# A nanobody interface on Cas2

The target is the CRISPR-associated endonuclease Cas2 from Stenotrophomonas: MALFLVSYDIIEGNSYDAIIDELKRLGAVRTQRSTYFASVTTDSAPGFLQHLKKFVDPEDRLMVIKLTEKPAHTVGLKGTNAWLEEHFG

The starting binder is a nanobody (VHH): QVQLVESGGGSVQAGGSLRLSCVASGDIFRLDSMGWFRQAPGKEREGVAALEVLLGNTYYADSVKGRFTVSLDNAKNTVYLQMNSLKPEDTALYYCAAAELLPTDYLNPGEYNYWGQGTQVTVSA

Co-folded model of the target and the binder:
């Protein structure tokens, strides 16, 4: 399993539903408005990005960063601390 | 384009073991599921074992459950089928397959986009 931060920026008029549903299916935790932590079997950020691209429109922005150390953060959304403790604790 | 190449087939006596390998190459990051299917002479192709790539969930036909194990080595882009306690009825041409979309039935061959050429498994009594 490898750990990722996923950030998206959906263009006005496009839907969020597919990317949010897929992130939920993967058990990803929302830490900021458009930012999720995910744990998945691939360790390839380009590979995980190519998978997630299927759930956004071509013009939408999507960024994936492999986490190699515990992120520093201020106040995260509910579940942020639990997720970080589970995967970095 | 995705290419799938199977290996590891052969002949074995009942009760024996074989491990099949399938190396995926090309645009492999599009794949959401990989699995093994088989076809005996005069029968329809049937699902044997499959996995969902990103979470690692596995699915098995009832006839092989407890005897076969499907696994994925992401570093080698290789899916394996470990076949233990083989029976004559396991004799078939075994195909590796991959899907770009999440199957609703992981053992349904109609949901898979890419196929290898197959590797023969023969189990003698």
């Amino acid at each position: 399993m490898a750990l990722f931060l996923v950030s998206y920026d959906i263009i006005e008029g496009n839907s969020y539903d597919a990317i949010i549903d897929e992130l939920k299916r993967l058990g990803a935790v929302r830490t900021q408005r458009s930012t999720y932590f995910a744990s998945v079997t691939t360790d390839s950020a380009p590979g995980f990005l190519q998978h997630l691209k299927k759930f956004v429109d071509p013009e939408d922005r999507l960024m994936v960063i492999k986490l190699t150390e515990k992120p520093a953060h201020t106040v995260g959304l509910k579940g942020t601390n639990a997720w970080l403790e589970e995967h970095f604790g | 384009q995705v290419q799938l190449v199977e290996s590891g087939g052969g002949s074995v006596q009942a009760g024996g073991s074989l491990r099949l390998s399938c190396v995926a190459s090309g645009d492999i990051f599009r794949l959401d599921s990989m699995g093994w299917f088989r076809q005996a002479p005069g029968k329809e192709r049937e699902g044997v074992a499959a996995l969902e790539v990103l979470l690692g969930n596995t699915y098995y036909a009832d006839s092989v459950k407890g005897r076969f194990t499907v696994s994925l080595d992401n570093a080698k882009n290789t899916v394996y089928l470990q076949m233990n306690s083989l029976k004559p009825e396991d004799t078939a041409l075994y195909y590796c397959a991959a899907a770009e979309l999440l199957p609703t039935d992981y053992l349904n061959p109609g949901e898979y986009n890419y196929w290898g050429q197959g590797t023969q498994v023969t189990v003698s009594a």

The site on the target includes helical residues Glu22, Arg25, Leu26, Gly47, Phe48, Gln50, His51 and Lys54, strand residue Val40, and loop residues Thr41, Thr42 and Ser44. The nanobody meets it mainly through its binding loops, CDR1, CDR2 and CDR3. Numbering runs sequentially along each chain, without an antibody scheme.

All structures and binding outcomes here are computed, not measured. Every replacement is in the binder, and each mutant is built from and compared with the current lead, initially the starting design.

## The loops along the target's helices

What happens on changing valine 53 to leucine, glutamate 100 to phenylalanine and leucine 102 to arginine? Predicted affinity falls. In the current lead, the backbones of Val53 (CDR2) and Glu100 (CDR3) hydrogen-bond to target Thr41 and Lys54 respectively, while Leu102 (CDR3) rests against target Arg25. Arginine might repel Arg25, but the mutant has no reliable pose to confirm this.

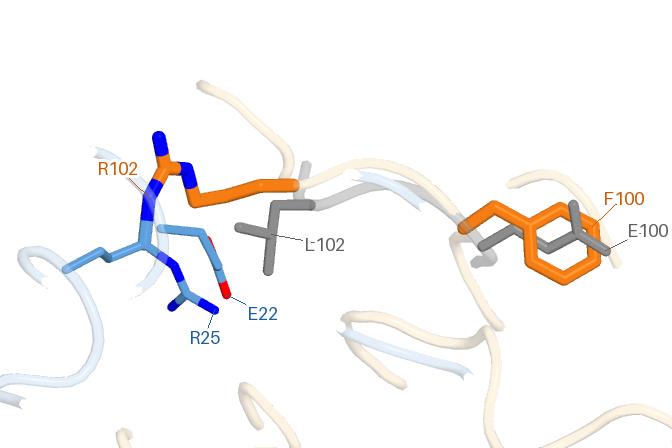
Leucine 102 to arginine and glutamate 100 to phenylalanine, with old side chains gray, new ones orange, and target residues Glu22 and Arg25 blue. Dashes in these pictures mark polar contacts in a single prediction; a bond that most other predictions lack is treated as absent in the text.

How does CDR1 take phenylalanine 29 to glycine, arginine 30 to lysine and aspartate 32 to glutamate? The predicted effect is negative. Phe29 lies across target Ser44, Gly47 and Gln50, Arg30 touches Gln50, and Asp32 hydrogen-bonds to target His51 and forms a salt bridge with Lys54. The new arrangement is uncertain, though losing the ring is a plausible cost.

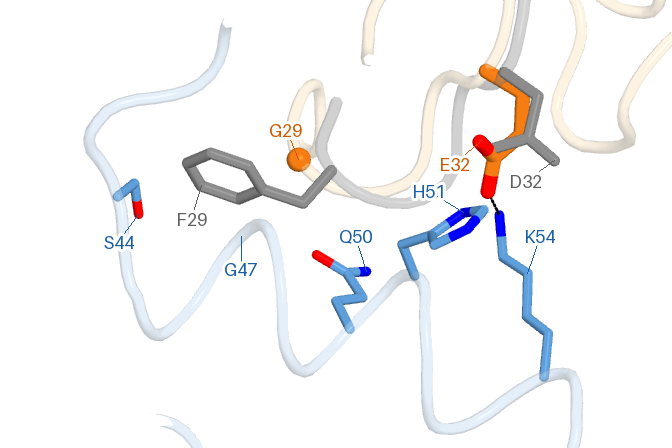
Aspartate 32 to glutamate and phenylalanine 29 to glycine, with target Ser44, Gly47, Gln50, His51 and Lys54.

What about aspartate 27 to arginine with glutamate 100 to glycine? This mutant is inferior by the score and cannot be placed confidently. Asp27, in CDR1, only grazes target Gln50, and Glu100 binds through its backbone, so the contacts explain little. Glycine may loosen CDR3.

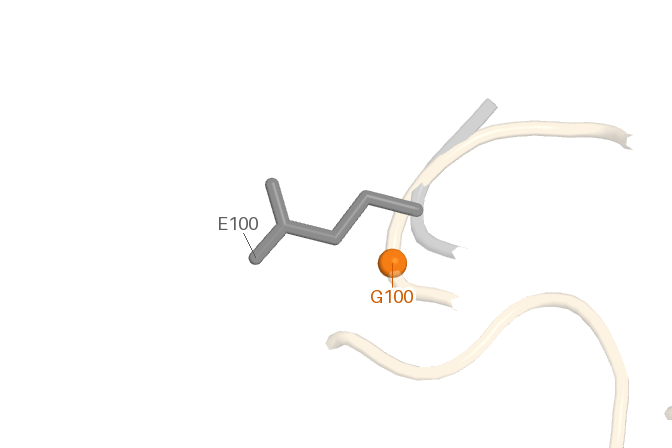
Glutamate 100 to glycine, with no target residue near enough to draw.

How do glutamate 100 to phenylalanine and leucine 102 to arginine fare without the change at 53? They are disfavored by the calculation. With no dependable pose, their contacts with target Lys54 and Arg25 are unknown, but the first mutant's decline evidently does not require Leu53.

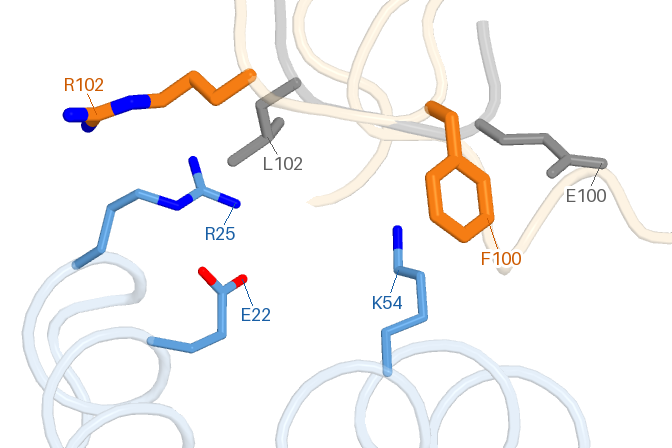
Leucine 102 to arginine and glutamate 100 to phenylalanine, with target Glu22, Arg25 and Lys54.

## CDR2 and the patch around target Phe48

What follows from leucine 54 to tyrosine with leucine 102 to arginine? Predicted affinity drops. Binder Leu54 nestles among target Leu26, Val40, Thr42, Phe48 and His51, with its backbone hydrogen-bonded to Thr41. The mutant's pose is unresolved, so the effect of a larger ring cannot be separated from that of a new charge near target Arg25.

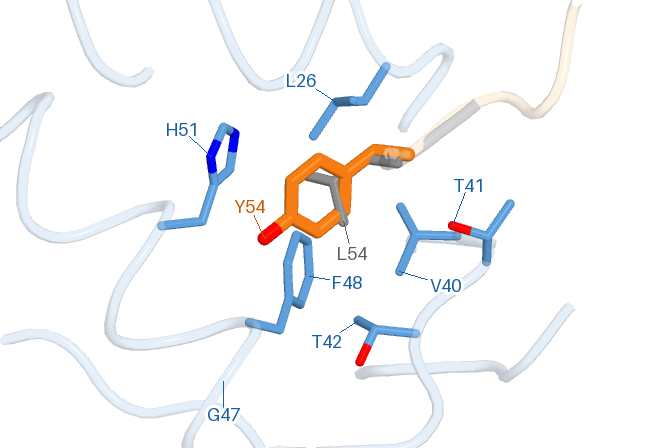
Leucine 54 to tyrosine, with target Leu26, Val40, Thr41, Thr42, Phe48 and His51.

Suppose we change phenylalanine 29 to tyrosine, leucine 54 to isoleucine and leucine 102 to proline? The predicted effect is strongly negative, and no convincing pose emerges. Isoleucine branches nearer the backbone and may fit the Phe48 patch poorly, while proline could bend CDR3 away from target Arg25.

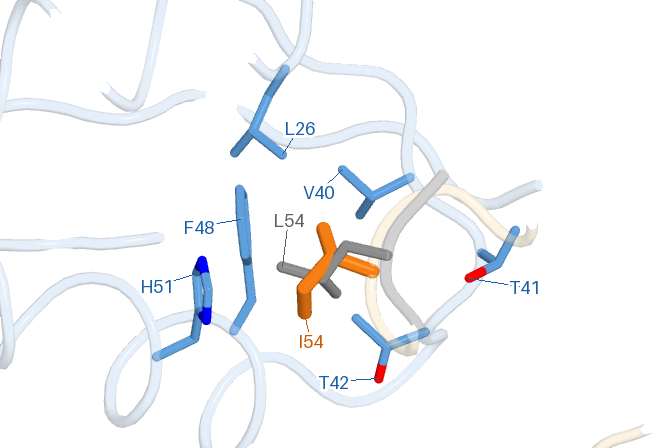
Leucine 54 to isoleucine, with target Leu26, Val40, Thr41, Thr42, Phe48 and His51.

What of phenylalanine 29 to tyrosine, aspartate 32 to tyrosine and leucine 54 to phenylalanine? The score is about level, and the current lead stays. Binder Phe54 keeps most of leucine's packing but loses target Leu26. Tyr29 gives up target Ser44 and gains a backbone hydrogen bond to His51. Tyr32 trades aspartate's polar bonds for packing on target Arg25 and His51, and binder Glu100 loses its bond to Lys54. Gains and losses may cancel.

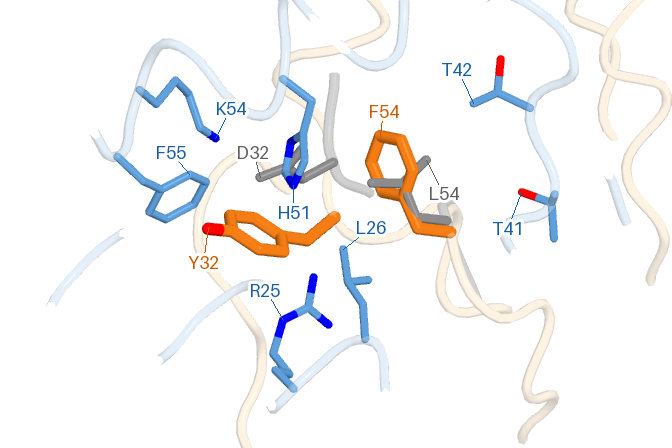
Leucine 54 to phenylalanine and aspartate 32 to tyrosine, with target Arg25, Leu26, Thr41, Thr42, His51 and Lys54.

How does CDR2 respond to leucine 54 to glutamine and leucine 55 to aspartate? Predicted affinity falls steeply. Both leucines cover target Leu26, and polar groups would shed water there with little in return. That is an inference, since the mutant has no trustworthy pose.

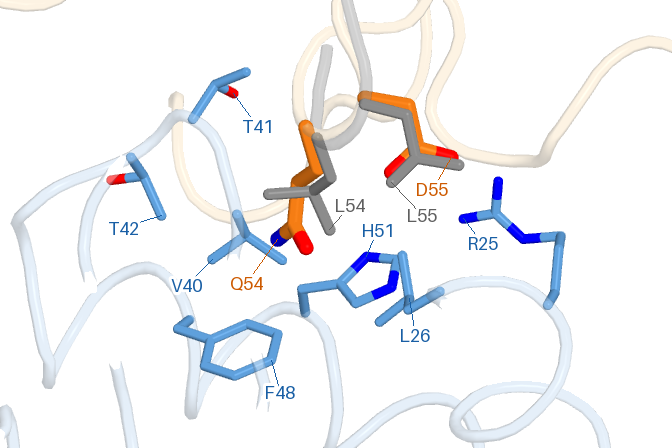
Leucine 54 to glutamine and leucine 55 to aspartate, overlaid on the current lead's pose, with target Leu26, Val40 and Phe48.

And aspartate 27 to serine with phenylalanine 29 to serine, back in CDR1? The calculation disfavors the pair and leaves its placement unclear. Asp27 makes little contact, so the likelier cost is uncovering the helix at target Gly47, where the lack of a side chain leaves room for a ring.

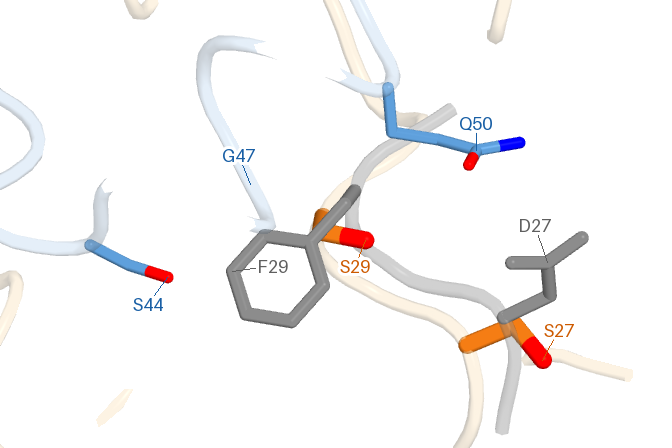
Phenylalanine 29 to serine and aspartate 27 to serine, with target Ser44, Gly47 and Gln50.

What comes of valine 53 to leucine with leucine 102 to aspartate? The mutant is inferior by the score. Aspartate might pair with target Arg25, but it also removes leucine's packing and brings a negative charge toward target Glu22. No firm pose settles the matter.

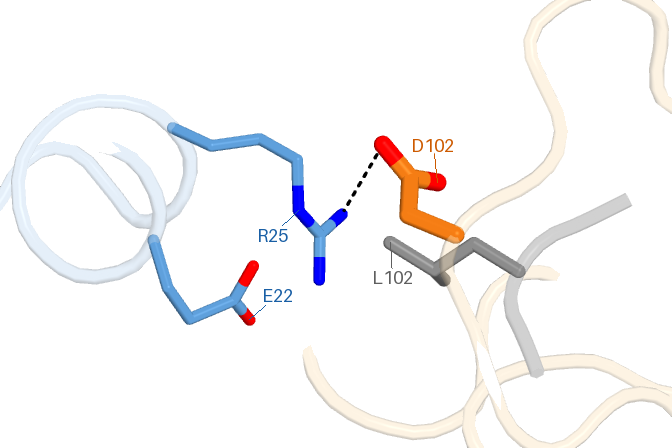
Leucine 102 to aspartate, with target Glu22 and Arg25.

Where do leucine 54 to histidine and leucine 55 to glutamine take the design? Its predicted affinity falls sharply, with no reliable pose. Neither side chain need be charged, which suggests that polarity alone can be costly over target Leu26 and Phe48.

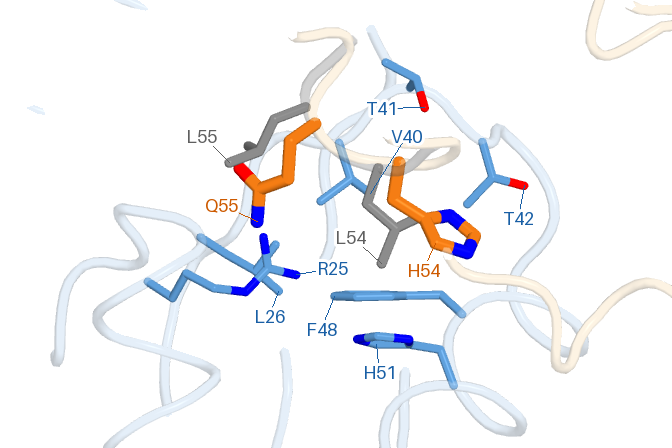
Leucine 54 to histidine and leucine 55 to glutamine, overlaid on the current lead's pose, with target Leu26, Val40 and Phe48.

## The flanks at target Arg25 and Lys54

What if glutamate 52 to phenylalanine accompanies leucine 54 to tyrosine and leucine 102 to arginine? The predicted effect is strongly positive, and this mutant becomes the current lead. In CDR2, Phe52 exchanges a salt bridge with target Arg25 for packing on Arg25 and Leu26. Tyr54 keeps the backbone pairing with target Thr41 and lies against Thr42, Phe48 and His51, but no longer Leu26 or Val40. Arg102 leans on Arg25 despite their like charges.

Binder Asp32 leaves target His51 and Lys54 to form a salt bridge with Arg25, close to the like-charged Glu22, and framework Asn74 adds a hydrogen bond to target Thr41. Because the replacements at 54 and 102 were disfavored as a pair, Phe52 makes the difference in this combination. It probably extends the nonpolar contact while Asp32 takes over the charge pairing.

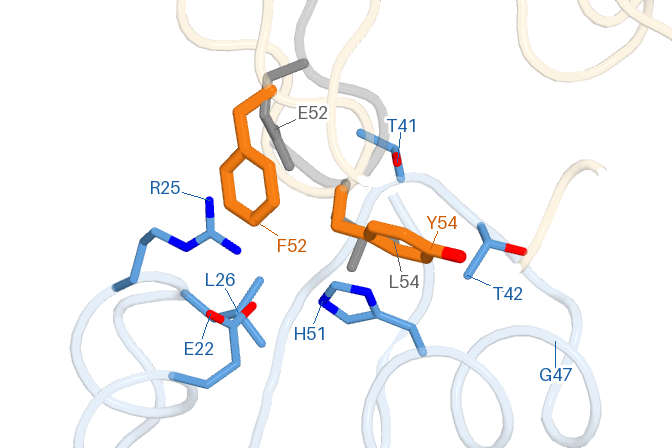
Leucine 54 to tyrosine and glutamate 52 to phenylalanine, with target Arg25, Leu26, Thr41, Thr42 and His51.

How does this design take arginine 30 to serine and glutamate 100 to phenylalanine? Predicted affinity rises, and both are carried forward. Each position keeps a backbone hydrogen bond to target Lys54. Ser30 adds a bond to target Gln50, and Phe100 packs against Lys54, whose hydrocarbon stem can suit a ring, although Asn74 loses its added bond. Neither replacement can take sole credit.

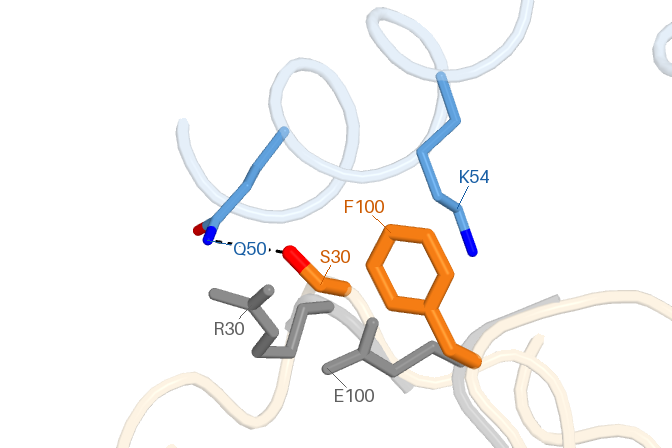
Arginine 30 to serine and glutamate 100 to phenylalanine, with target Gln50 and Lys54.

What about phenylalanine 29 to serine, leucine 31 to isoleucine and leucine 55 to serine? The mutant is far inferior by the score and has no settled pose. Leu31, in CDR1, only brushes target His51 and Lys54, so the likelier losses are Phe29 over target Gly47 and Leu55 over target Leu26.

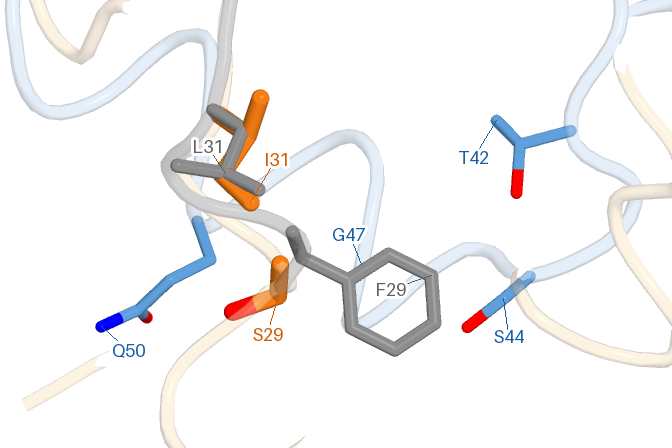
Phenylalanine 29 to serine and leucine 31 to isoleucine, with target Thr42, Ser44, Gly47 and Gln50.

## Around the target's Thr41 loop

What results from aspartate 32 to glutamate with tyrosine 54 to glutamate? The calculation strongly disfavors it and finds no dependable pose. Binder Glu54 would put a charge where a ring meets target Phe48, and the longer Glu32 might disturb the salt bridge with target Arg25.

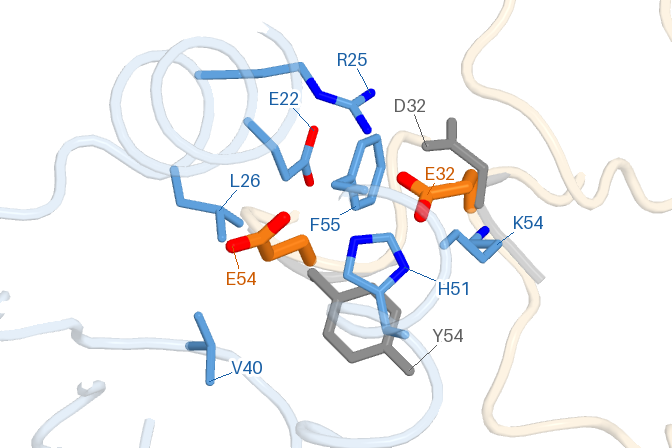
Tyrosine 54 to glutamate and aspartate 32 to glutamate, overlaid on the current lead's pose, with target Glu22, Arg25, Leu26 and His51.

How about tyrosine 54 to serine with arginine 102 to glutamate? Predicted affinity falls a long way, and the pose is uncertain. Glutamate would remove the like-charge pairing with target Arg25, but any benefit may be swamped by serine leaving the Phe48 patch uncovered.

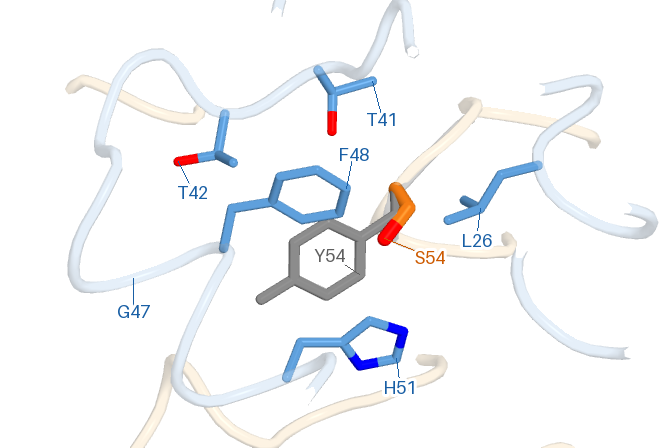
Tyrosine 54 to serine, overlaid on the current lead's pose, with target Thr41, Thr42, Phe48 and His51.

What is the effect of valine 53 to leucine with threonine 104 to lysine? The pair is favored by the calculation and joins the current lead. Leu53 keeps valine's backbone bond to target Thr41, and position 104, in CDR3, has no lasting target contact before or after. The contacts do not explain the gain.

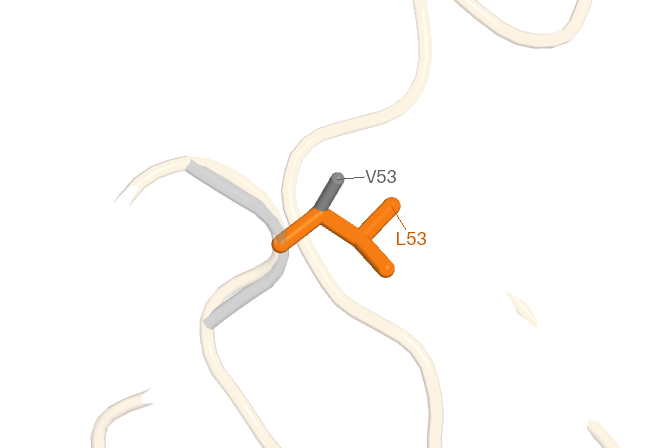
Valine 53 to leucine, with no target residue near enough to draw.

What happens with aspartate 32 to proline and tyrosine 54 to phenylalanine? The predicted effect is strongly negative, with no reliable pose. Proline cannot form the salt bridge to target Arg25 and may distort CDR1. It is the likelier cause, since Phe54 fitted the patch in an earlier mutant, though losing tyrosine's hydroxyl could also matter.

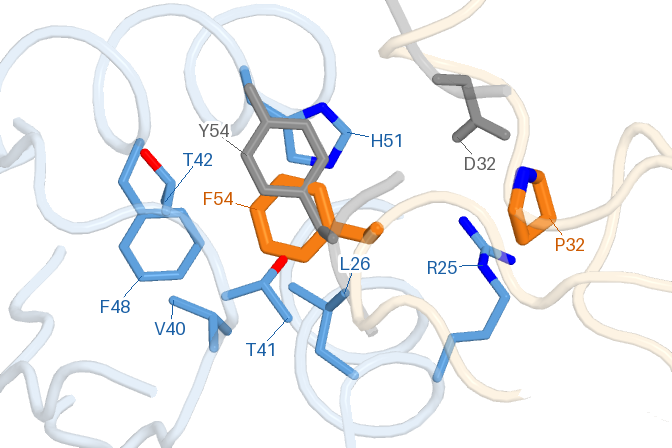
Tyrosine 54 to phenylalanine and aspartate 32 to proline, with target Arg25, Thr41, Thr42, Phe48 and His51.

## The whole interface

The best design overall carries Ser30, Phe52, Leu53, Tyr54, Phe100, Arg102 and Lys104. It is far superior to the start by the score, and its interface is modelled with confidence: QVQLVESGGGSVQAGGSLRLSCVASGDIFSLDSMGWFRQAPGKEREGVAALFLYLGNTYYADSVKGRFTVSLDNAKNTVYLQMNSLKPEDTALYYCAAAFLRPKDYLNPGEYNYWGQGTQVTVSA

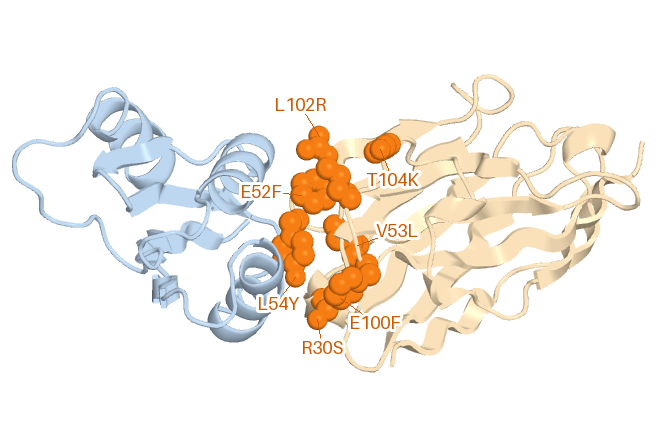
The final complex, with the target pale blue, the binder pale orange and side chains that differ from the start as orange spheres.

The predictions favor a nonpolar and aromatic CDR2: Phe52 on target Arg25 and Leu26, Leu55 on Leu26, and Tyr54 against Thr42, Phe48 and His51. The backbone at binder positions 53 and 54, helped by Asn74, holds target Thr41.

Around this center, they favor a ring at binder position 29 over target Gly47, and Asp32, Arg102 and a hydrogen bond from Tyr106 around target Arg25. Ser30 and Phe100, favored together, hold target Lys54 through their backbones.

The calculations disfavor mutants with small residues at 29, small or strongly polar ones at 54 and 55, or proline at 32 or 102, although all were tested alongside other changes. Context matters too: Leu53, Tyr54, Phe100 and Arg102 each appear in disfavored mutants before Phe52 is present.